# A nanobody on the strands of a bacterial nucleoside phosphorylase

A phenylalanine sits on a loop beside a stretch of beta strands in our target, a bacterial pyrimidine/purine nucleoside phosphorylase. The binder is a 119-residue nanobody. All structures and mutation effects here come from computation, with no experiment behind them.

The target: MEVSQFDNVSVVKKANLYFDGKCVSHTVLFPDGTRKTLGVIFPAALTFNTGAPEIMEINAGTCRVRLAGSEDWQTYGAGQQFSVPGNSSFDIEVQETLDYVCHFA

The starting nanobody: EVQLVESGGGVVQPGGSLRLSCAASGFTFSLYAMSWVRQAPGKGPEWVSRISHDGSYTYYADSVKGRFTISRDNSKNTLYLQMNSLRPEDTALYYCARWEGPGGPLESSSQGTLVTVSS

Predicted complex (target, then binder):
Amino acid sequence: MEVSQFDNVSVVKKANLYFDGKCVSHTVLFPDGTRKTLGVIFPAALTFNTGAPEIMEINAGTCRVRLAGSEDWQTYGAGQQFSVPGNSSFDIEVQETLDYVCHFA
Amino acid sequence: EVQLVESGGGVVQPGGSLRLSCAASGFTFSLYAMSWVRQAPGKGPEWVSRISHDGSYTYYADSVKGRFTISRDNSKNTLYLQMNSLRPEDTALYYCARWEGPGGPLESSSQGTLVTVSS
């Protein structure tokens, strides 16, 4: 089994804290000038906005997600991902602590 | 361009109530979650409350749960904060704000509206 990791990156030391610590992440800066965040969302029902389009890659945990403008919830777990349009929002219900990477398009 | 204009602040006695409004323009309000943030004199910003784009989810800081109610009217592009059972420690400048996604920083707010709770 290969350990998945980012090599040759800078990590912003200050944590990003949201919702009284229910969502915590760190920003990772790549040599090509792009960024991603690595984070954890504890069990909670939360809602987030997007500026740029996002891809949420789930490493561990379980959640369900509803995009703005949709009535439908979709369930995601380890090894799955979901996309969110830019300039929009999504609701997320975390059942088991979510371990994720947020990619920005 | 994005504009957020707060109103409804004022001076009130402990135990009193106020209702804050935030008028939004320059973006599609109904697609965004919205937040209230406050800053007391000499202190850093404190997140107060958040509401999902359609109002179906609301979230509050522990210090205000049971006393404050966030709401929105998407037909009027307006965000509200009903503040009941006000205490001296609620004295602050109150701002509405858009929050970015889970990896992004808190978006800067506008001028705010001042709430003073004193006897």
């Amino acid at each position: 089994m290969e350990v998945s990791q980012f090599d040759n990156v800078s990590v912003v030391k200050k944590a990003n804290l949201y919702f009284d610590g229910k969502c915590v992440s760190h920003t990772v800066l790549f040599p090509d000038g792009t960024r991603k965040t690595l984070g954890v969302i504890f069990p909670a029902a939360l809602t987030f906005n997007t500026g740029a389009p996002e891809i949420m890659e789930i490493n561990a945990g379980t959640c369900r997600v509803r995009l703005a403008g949709s009535e439908d919830w979709q369930t995601y777990g380890a090894g799955q991902q979901f996309s969110v349009p830019g300039n929009s929002s999504f609701d997320i219900e975390v059942q088991e602590t979510l371990d994720y990477v947020c990619h920005f398009a | 361009e994005v504009q957020l204009v707060e109103s409804g602040g004022g001076v009130v006695q402990p135990g009193g109530s106020l209702r804050l409004s935030c008028a939004a323009s320059g973006f599609t309000f109904s697609l965004y979650a919205m937040s209230w943030v406050r800053q007391a004199p000499g202190k850093g910003p404190e997140w107060v409350s958040r509401i999902s784009h359609d109002g179906s989810y609301t979230y509050y800081a522990d210090s205000v749960k049971g006393r404050f109610t966030i709401s929105r009217d998407n037909s009027k592009n307006t965000l509200y904060l009903q503040m009941n059972s006000l205490r001296p420690e609620d004295t602050a400048l109150y701002y509405c704000a858009r929050w970015e996604g889970p990896g992004g920083p808190l978006e800067s707010s506008s001028q705010g509206t001042l709430v003073t709770v004193s006897s």

Residues are numbered sequentially along each chain, without an antibody numbering scheme. Each variant is compared with the reference, the best design so far.

## The third loop and its neighbours

The starting nanobody has no reliable pose, so its residues have no assignable contacts. Are D54→S, P102→M and L106→F together expected to enhance or reduce affinity? They are expected to reduce it. The variant also lacks a reliable pose, leaving no contacts to explain why.

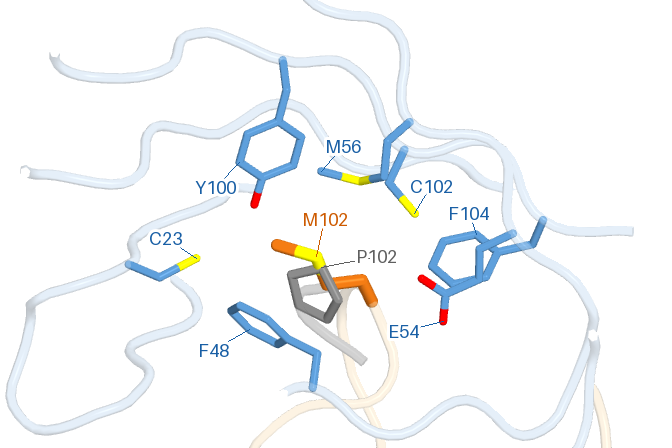
P102→M near target F48, M56 and Y100, with the old side chain gray, the new one orange and target residues blue. Dashes in these pictures mark polar contacts in a single prediction; the description keeps to bonds found in a majority of the models.

From the same unplaced start, do E100→D and P102→I strengthen or weaken the complex? They strengthen it in the prediction, and this becomes the reference. Binder D100 makes a backbone-to-backbone hydrogen bond with target N49. Binder I102 bonds through its backbone to target Y18 and nestles against target F48, M56, F90 and Y100. That hydrophobic pocket plausibly suits isoleucine, though neither mutation can be credited alone.

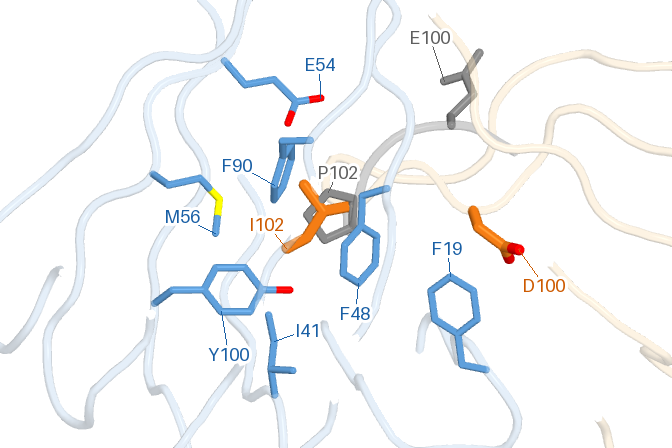
P102→I and E100→D beside target F19, F48, M56 and F90.

Besides I102 in the pocket, the reference has A33 bonding through its backbone to target N49, and L106 resting on target N49 and T50. True or false: A33→L, I102→M and L106→G make a weaker binder. True, it is predicted to be far weaker. No dependable pose remains, and any of the three could be responsible.

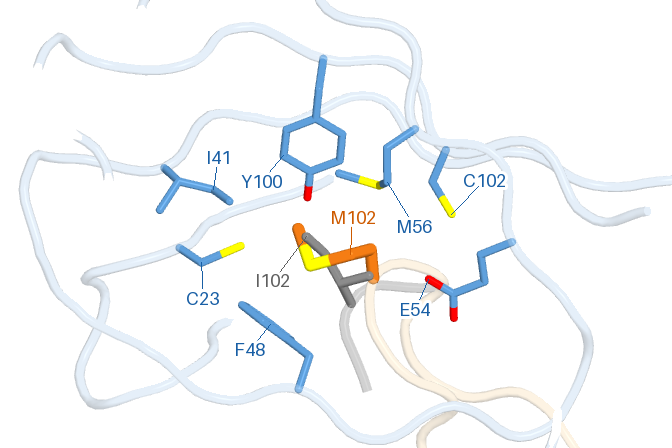
I102→M among target I41, F48, M56 and Y100.

Does I102→M alone, replacing the pocket's isoleucine, do anything to binding? Yes, it weakens predicted binding, and the pose becomes uncertain. In this background, flexible methionine may anchor the loop less well than branched isoleucine.

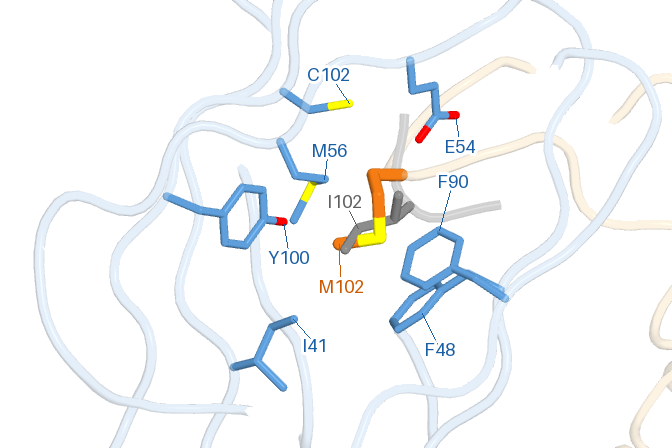
I102→M beside target F48, M56, F90 and Y100.

Binder Y32 lies against target N49 and N87, hydrogen-bonding to the latter, while binder D100 holds the N49 backbone and I102 fills the pocket. Which way does binding move with Y32→L, D100→E and I102→M? Sharply upward in the prediction, giving a new reference.

Binder L32 touches target N49 and S88, and the restored E100 only grazes N49. Binder M102 keeps the pocket's hydrophobic partners and also reaches target E54 and C102. The gain comes despite binder D62 nearing the like-charged target D20. Methionine's earlier failures all had tyrosine at binder position 32, so the smaller leucine may let it settle, although that change is not isolated.

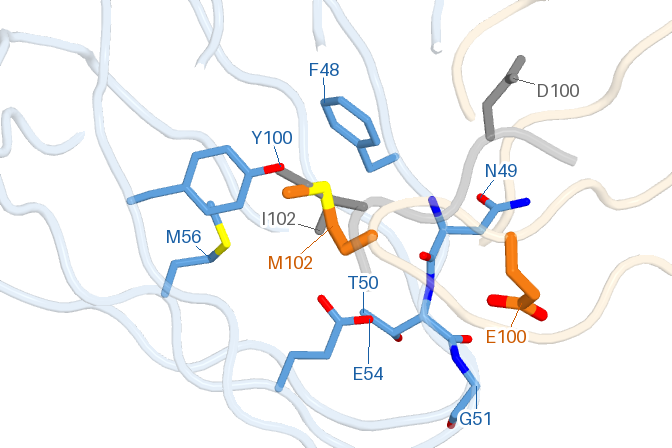
I102→M and D100→E near target F48, N49, E54 and M56.

## The first and second loops

Binder L31 touches target A68 and pairs backbones with target S89. Binder D54 forms a salt bridge with target R66, while binder Y57 lies on target A45, W73 and D91. Is there any binding benefit from L31→I, D54→W and Y57→R? None: they are a large predicted liability, with no credible pose. Removing an acid and adding a base near target R66 may contribute.

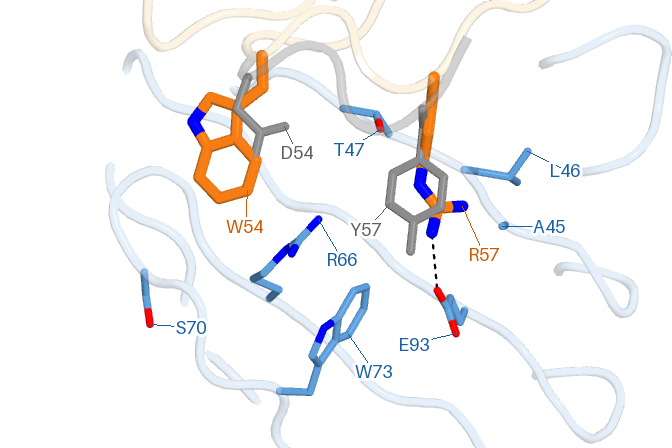
Y57→R and D54→W near target A45, R66, W73 and E93.

Is L31→V, which shortens the side chain touching target A68, expected to enhance or reduce affinity? It is expected to reduce it. Valine keeps the backbone bonds to target S89 but seems too short to reach A68. Binder Y59 also loses its hydrogen bond to the backbone of target T47.

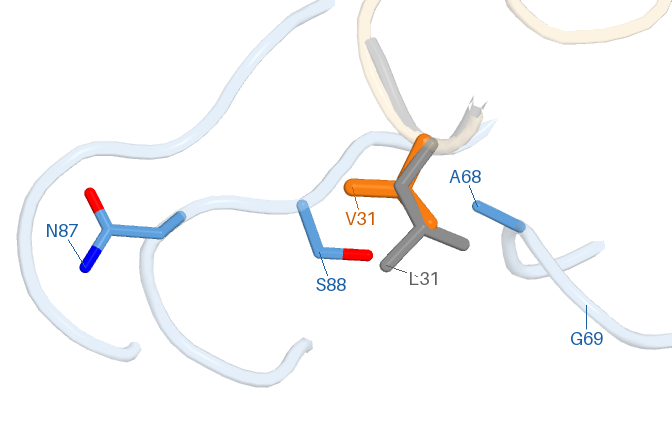
L31→V beside target A68, G69, N87 and S88.

Binder L32 sits against target N49 and S88, and binder D54 pairs with target R66. Do L32→Y and D54→T strengthen or weaken the complex? They greatly weaken the modelled complex, which has no trustworthy pose. Added bulk at 32, lost charge at 54 or both could be the cause.

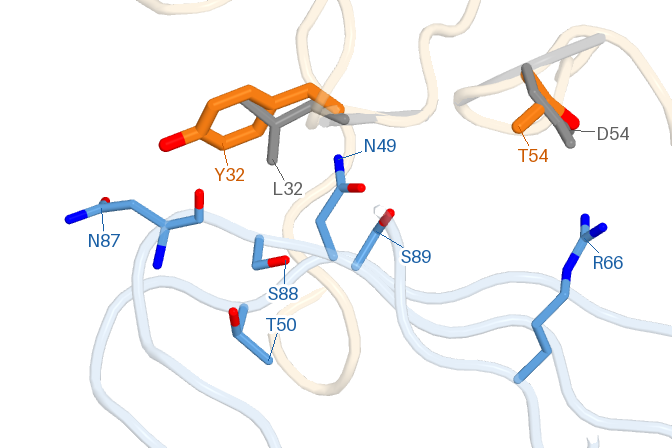
L32→Y and D54→T laid onto the reference's pose, near target N49, R66 and N87.

## Around target F19 and A45

Binder R50 leans on target F19, the loop phenylalanine, and hydrogen-bonds to the backbone of target T47. True or false: R50→M makes a weaker binder. False, it is predicted to be stronger, and it becomes the reference. Methionine packs against both F19 and T47, although binder Y59 loses its hold on T47. An uncharged, greasy side chain probably suits this spot because burying arginine's charge is costly.

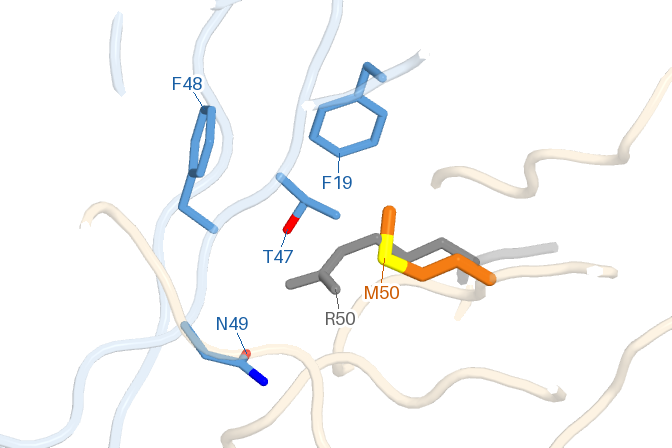
R50→M beside target F19, T47, F48 and N49.

Binder Y57 covers target A45, W73 and D91 and hydrogen-bonds to target E93. Does Y57→D do anything to binding? Yes, it severely weakens predicted binding, and the nanobody can no longer be placed reliably. Aspartate removes the ring's packing surface and would probably be repelled by the two target acids.

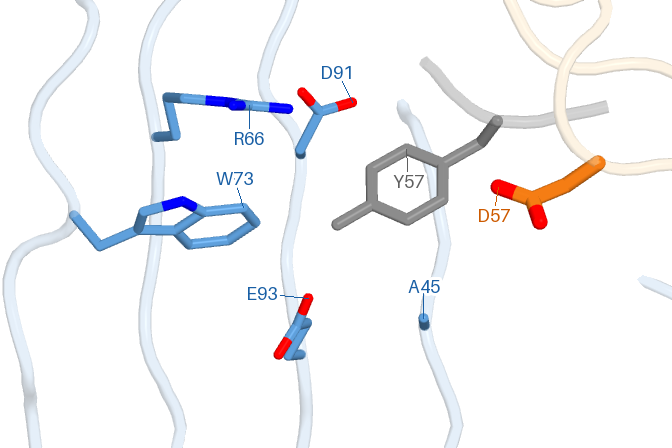
Y57→D near target A45, W73, D91 and E93.

## Along target S89 and R66

Binder L31 still touches target A68 and pairs with the backbone of target S89. Which way does binding move with L31→Q? Steeply downward, by the prediction. A hydrogen bond to S89 survives, but the backbone pairing and A68 contact disappear, and a new bond from the binder M102 backbone to target T37 does not compensate. Taken with valine's result, this suggests that the position needs both reach and hydrophobicity.

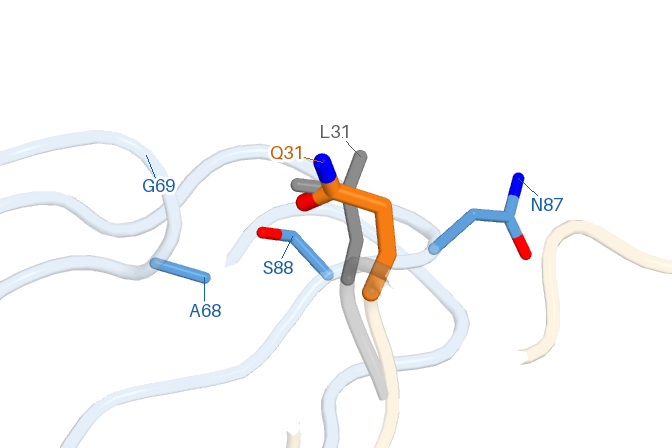
L31→Q beside target A68, G69, N87 and S88.

Alongside L31 on target A68, the binder has L32 on target N49 and S88, and M50 on target F19 and T47. Any binding benefit from L31→W, L32→Y and M50→L? None, and the predicted cost is large. Binder W31 loses A68 and the backbone pairing with target S89, Y32 trades target S88 for N87, and L50 keeps methionine's partners. The contacts point toward the enlarged first loop without clearing L50.

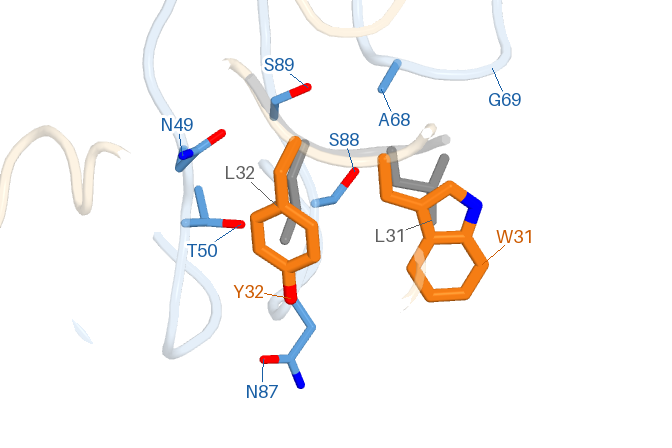
L32→Y and L31→W near target N49, A68, N87 and S89.

Binder H53 also rests on target A68. Is H53→R expected to enhance or reduce affinity? It is expected to reduce it greatly. Arginine keeps A68 and gains a hydrogen bond to target S89 and a salt bridge with target D91. However, it approaches the positive target R66, which loses its salt bridge with binder D54, and binder L31 loses its A68 contact and backbone pairing. The new interactions appear to displace more valuable ones.

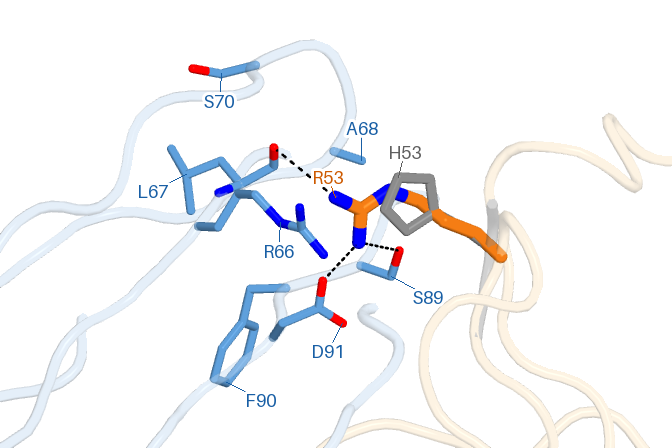
H53→R among target R66, A68, S89 and D91.

Binder S52 touches target T47, D54 pairs with target R66, and G103 only brushes target Y18, R35 and F104. Do S52→Q, D54→L and G103→A strengthen or weaken the complex? They weaken it substantially in the model. Binder Q52 adds a hydrogen bond to target D91 and A103 meets target F104, but L54 finds no stable partner. Binder S56, M50 and M102 also lose target R66, T47 and F90, respectively. These losses probably outweigh the additions.

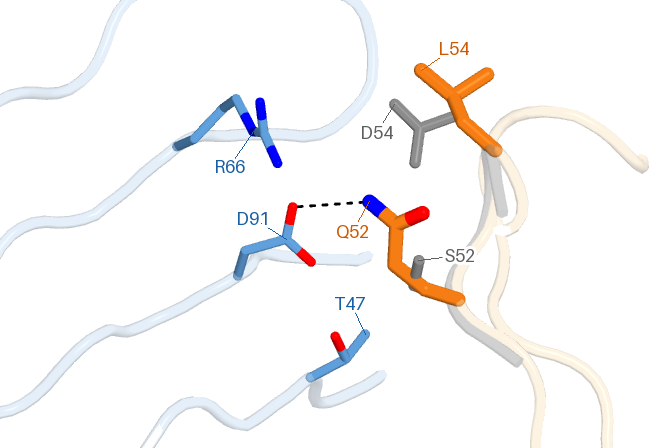
S52→Q and D54→L beside target T47, R66 and D91.

True or false: L32→Y and D54→S, replacing the leucine on target N49 and S88 and the acid on target R66, make a weaker binder. True, predicted binding is much weaker. Binder Y32 hydrogen-bonds to the backbone of target N87, but S54 scarcely reaches R66, and binder M102 loses its bond to target Y18. The missing salt bridge is a plausible cause, though the tyrosine may share the blame.

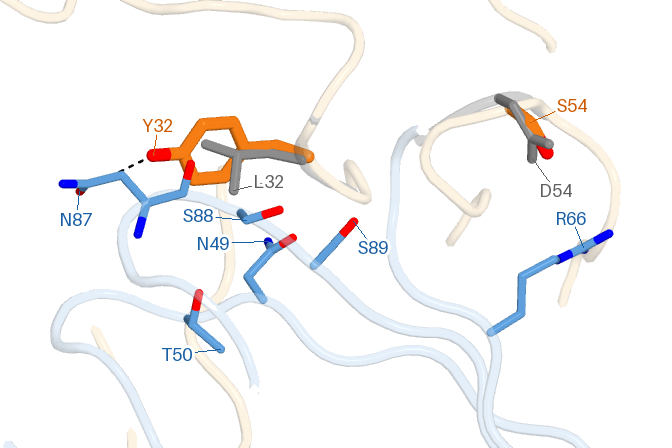
L32→Y and D54→S near target N49, R66 and N87.

## Beside target N49

Binder E100 makes only glancing contact with target N49. Does E100→Y do anything to binding? Not really: it is predicted to be about neutral, and the reference stays. The tyrosine lies against target Y18 and F19 and pairs backbones with N49, while the binder M102 backbone gains a bond to target T37. The contacts do not explain why these additions bring no benefit.

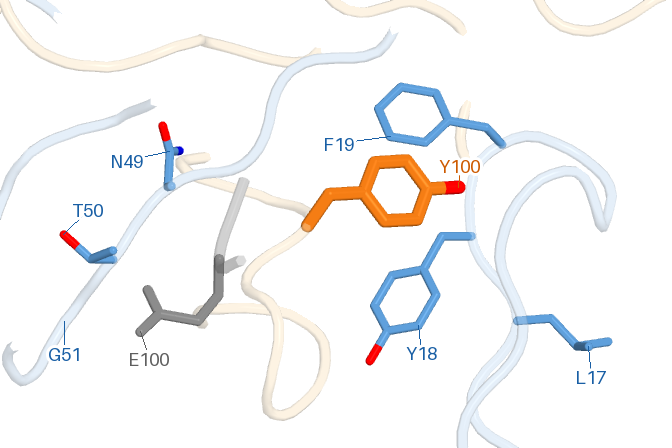
E100→Y beside target Y18, F19 and N49.

Binder L31 holds target A68 and S89, and A33 bonds through its backbone to target N49. Binder Y59 lies on target F19 and A45, hydrogen-bonding to the latter's backbone. Which way does binding move with L31→R, A33→T and Y59→H? Far downward in the prediction, with no convincing pose. Losing leucine fits the other results at 31, but the three effects cannot be separated.

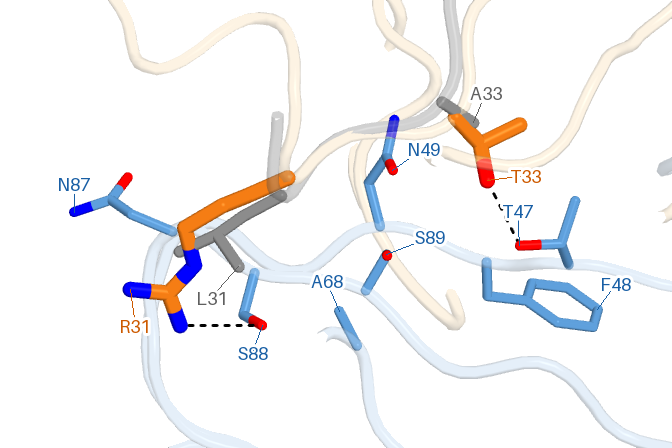
L31→R and A33→T near target N49, A68 and S89.

## What this target wants

The best design is the reference established by R50→M. It differs from the start by Y32→L, R50→M and P102→M and is predicted to bind far better, with moderate confidence in its modelled interface.

Its sequence: EVQLVESGGGVVQPGGSLRLSCAASGFTFSLLAMSWVRQAPGKGPEWVSMISHDGSYTYYADSVKGRFTISRDNSKNTLYLQMNSLRPEDTALYYCARWEGMGGPLESSSQGTLVTVSS

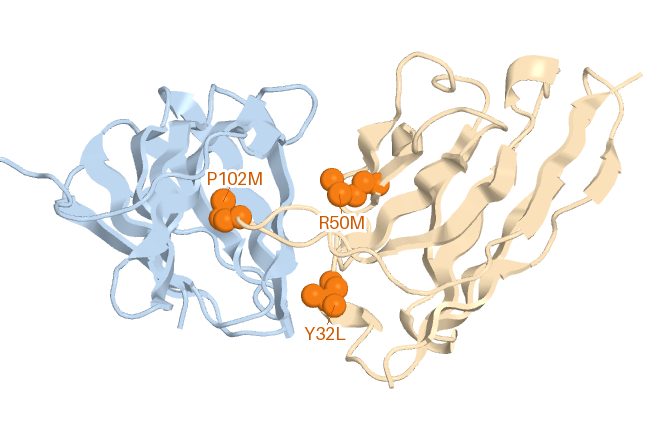
The final complex, with the target pale blue, the binder pale orange and side chains that differ from the start as orange spheres.

The predictions favor a hydrophobic side chain at binder position 102, in the pocket of target F48, M56, F90 and Y100. Isoleucine does better alongside binder Y32 and D100, while methionine succeeds in the company of L32 and E100. They also favor methionine over arginine at 50, against target F19, and leucine at 31, where it reaches target A68 while its backbone pairs with target S89.

In the binder's second loop, the predictions favor tyrosine at 57, beside target W73 and E93, and histidine over arginine at 53. An acid at 54 facing target R66 looks valuable, though it is only ever replaced alongside other mutations.

They argue against an acid at binder position 57, a shorter or polar residue at 31 and, less certainly, tyrosine at 32 combined with M102. Extra contacts alone do not promise better predicted binding, especially when they disturb those already in place.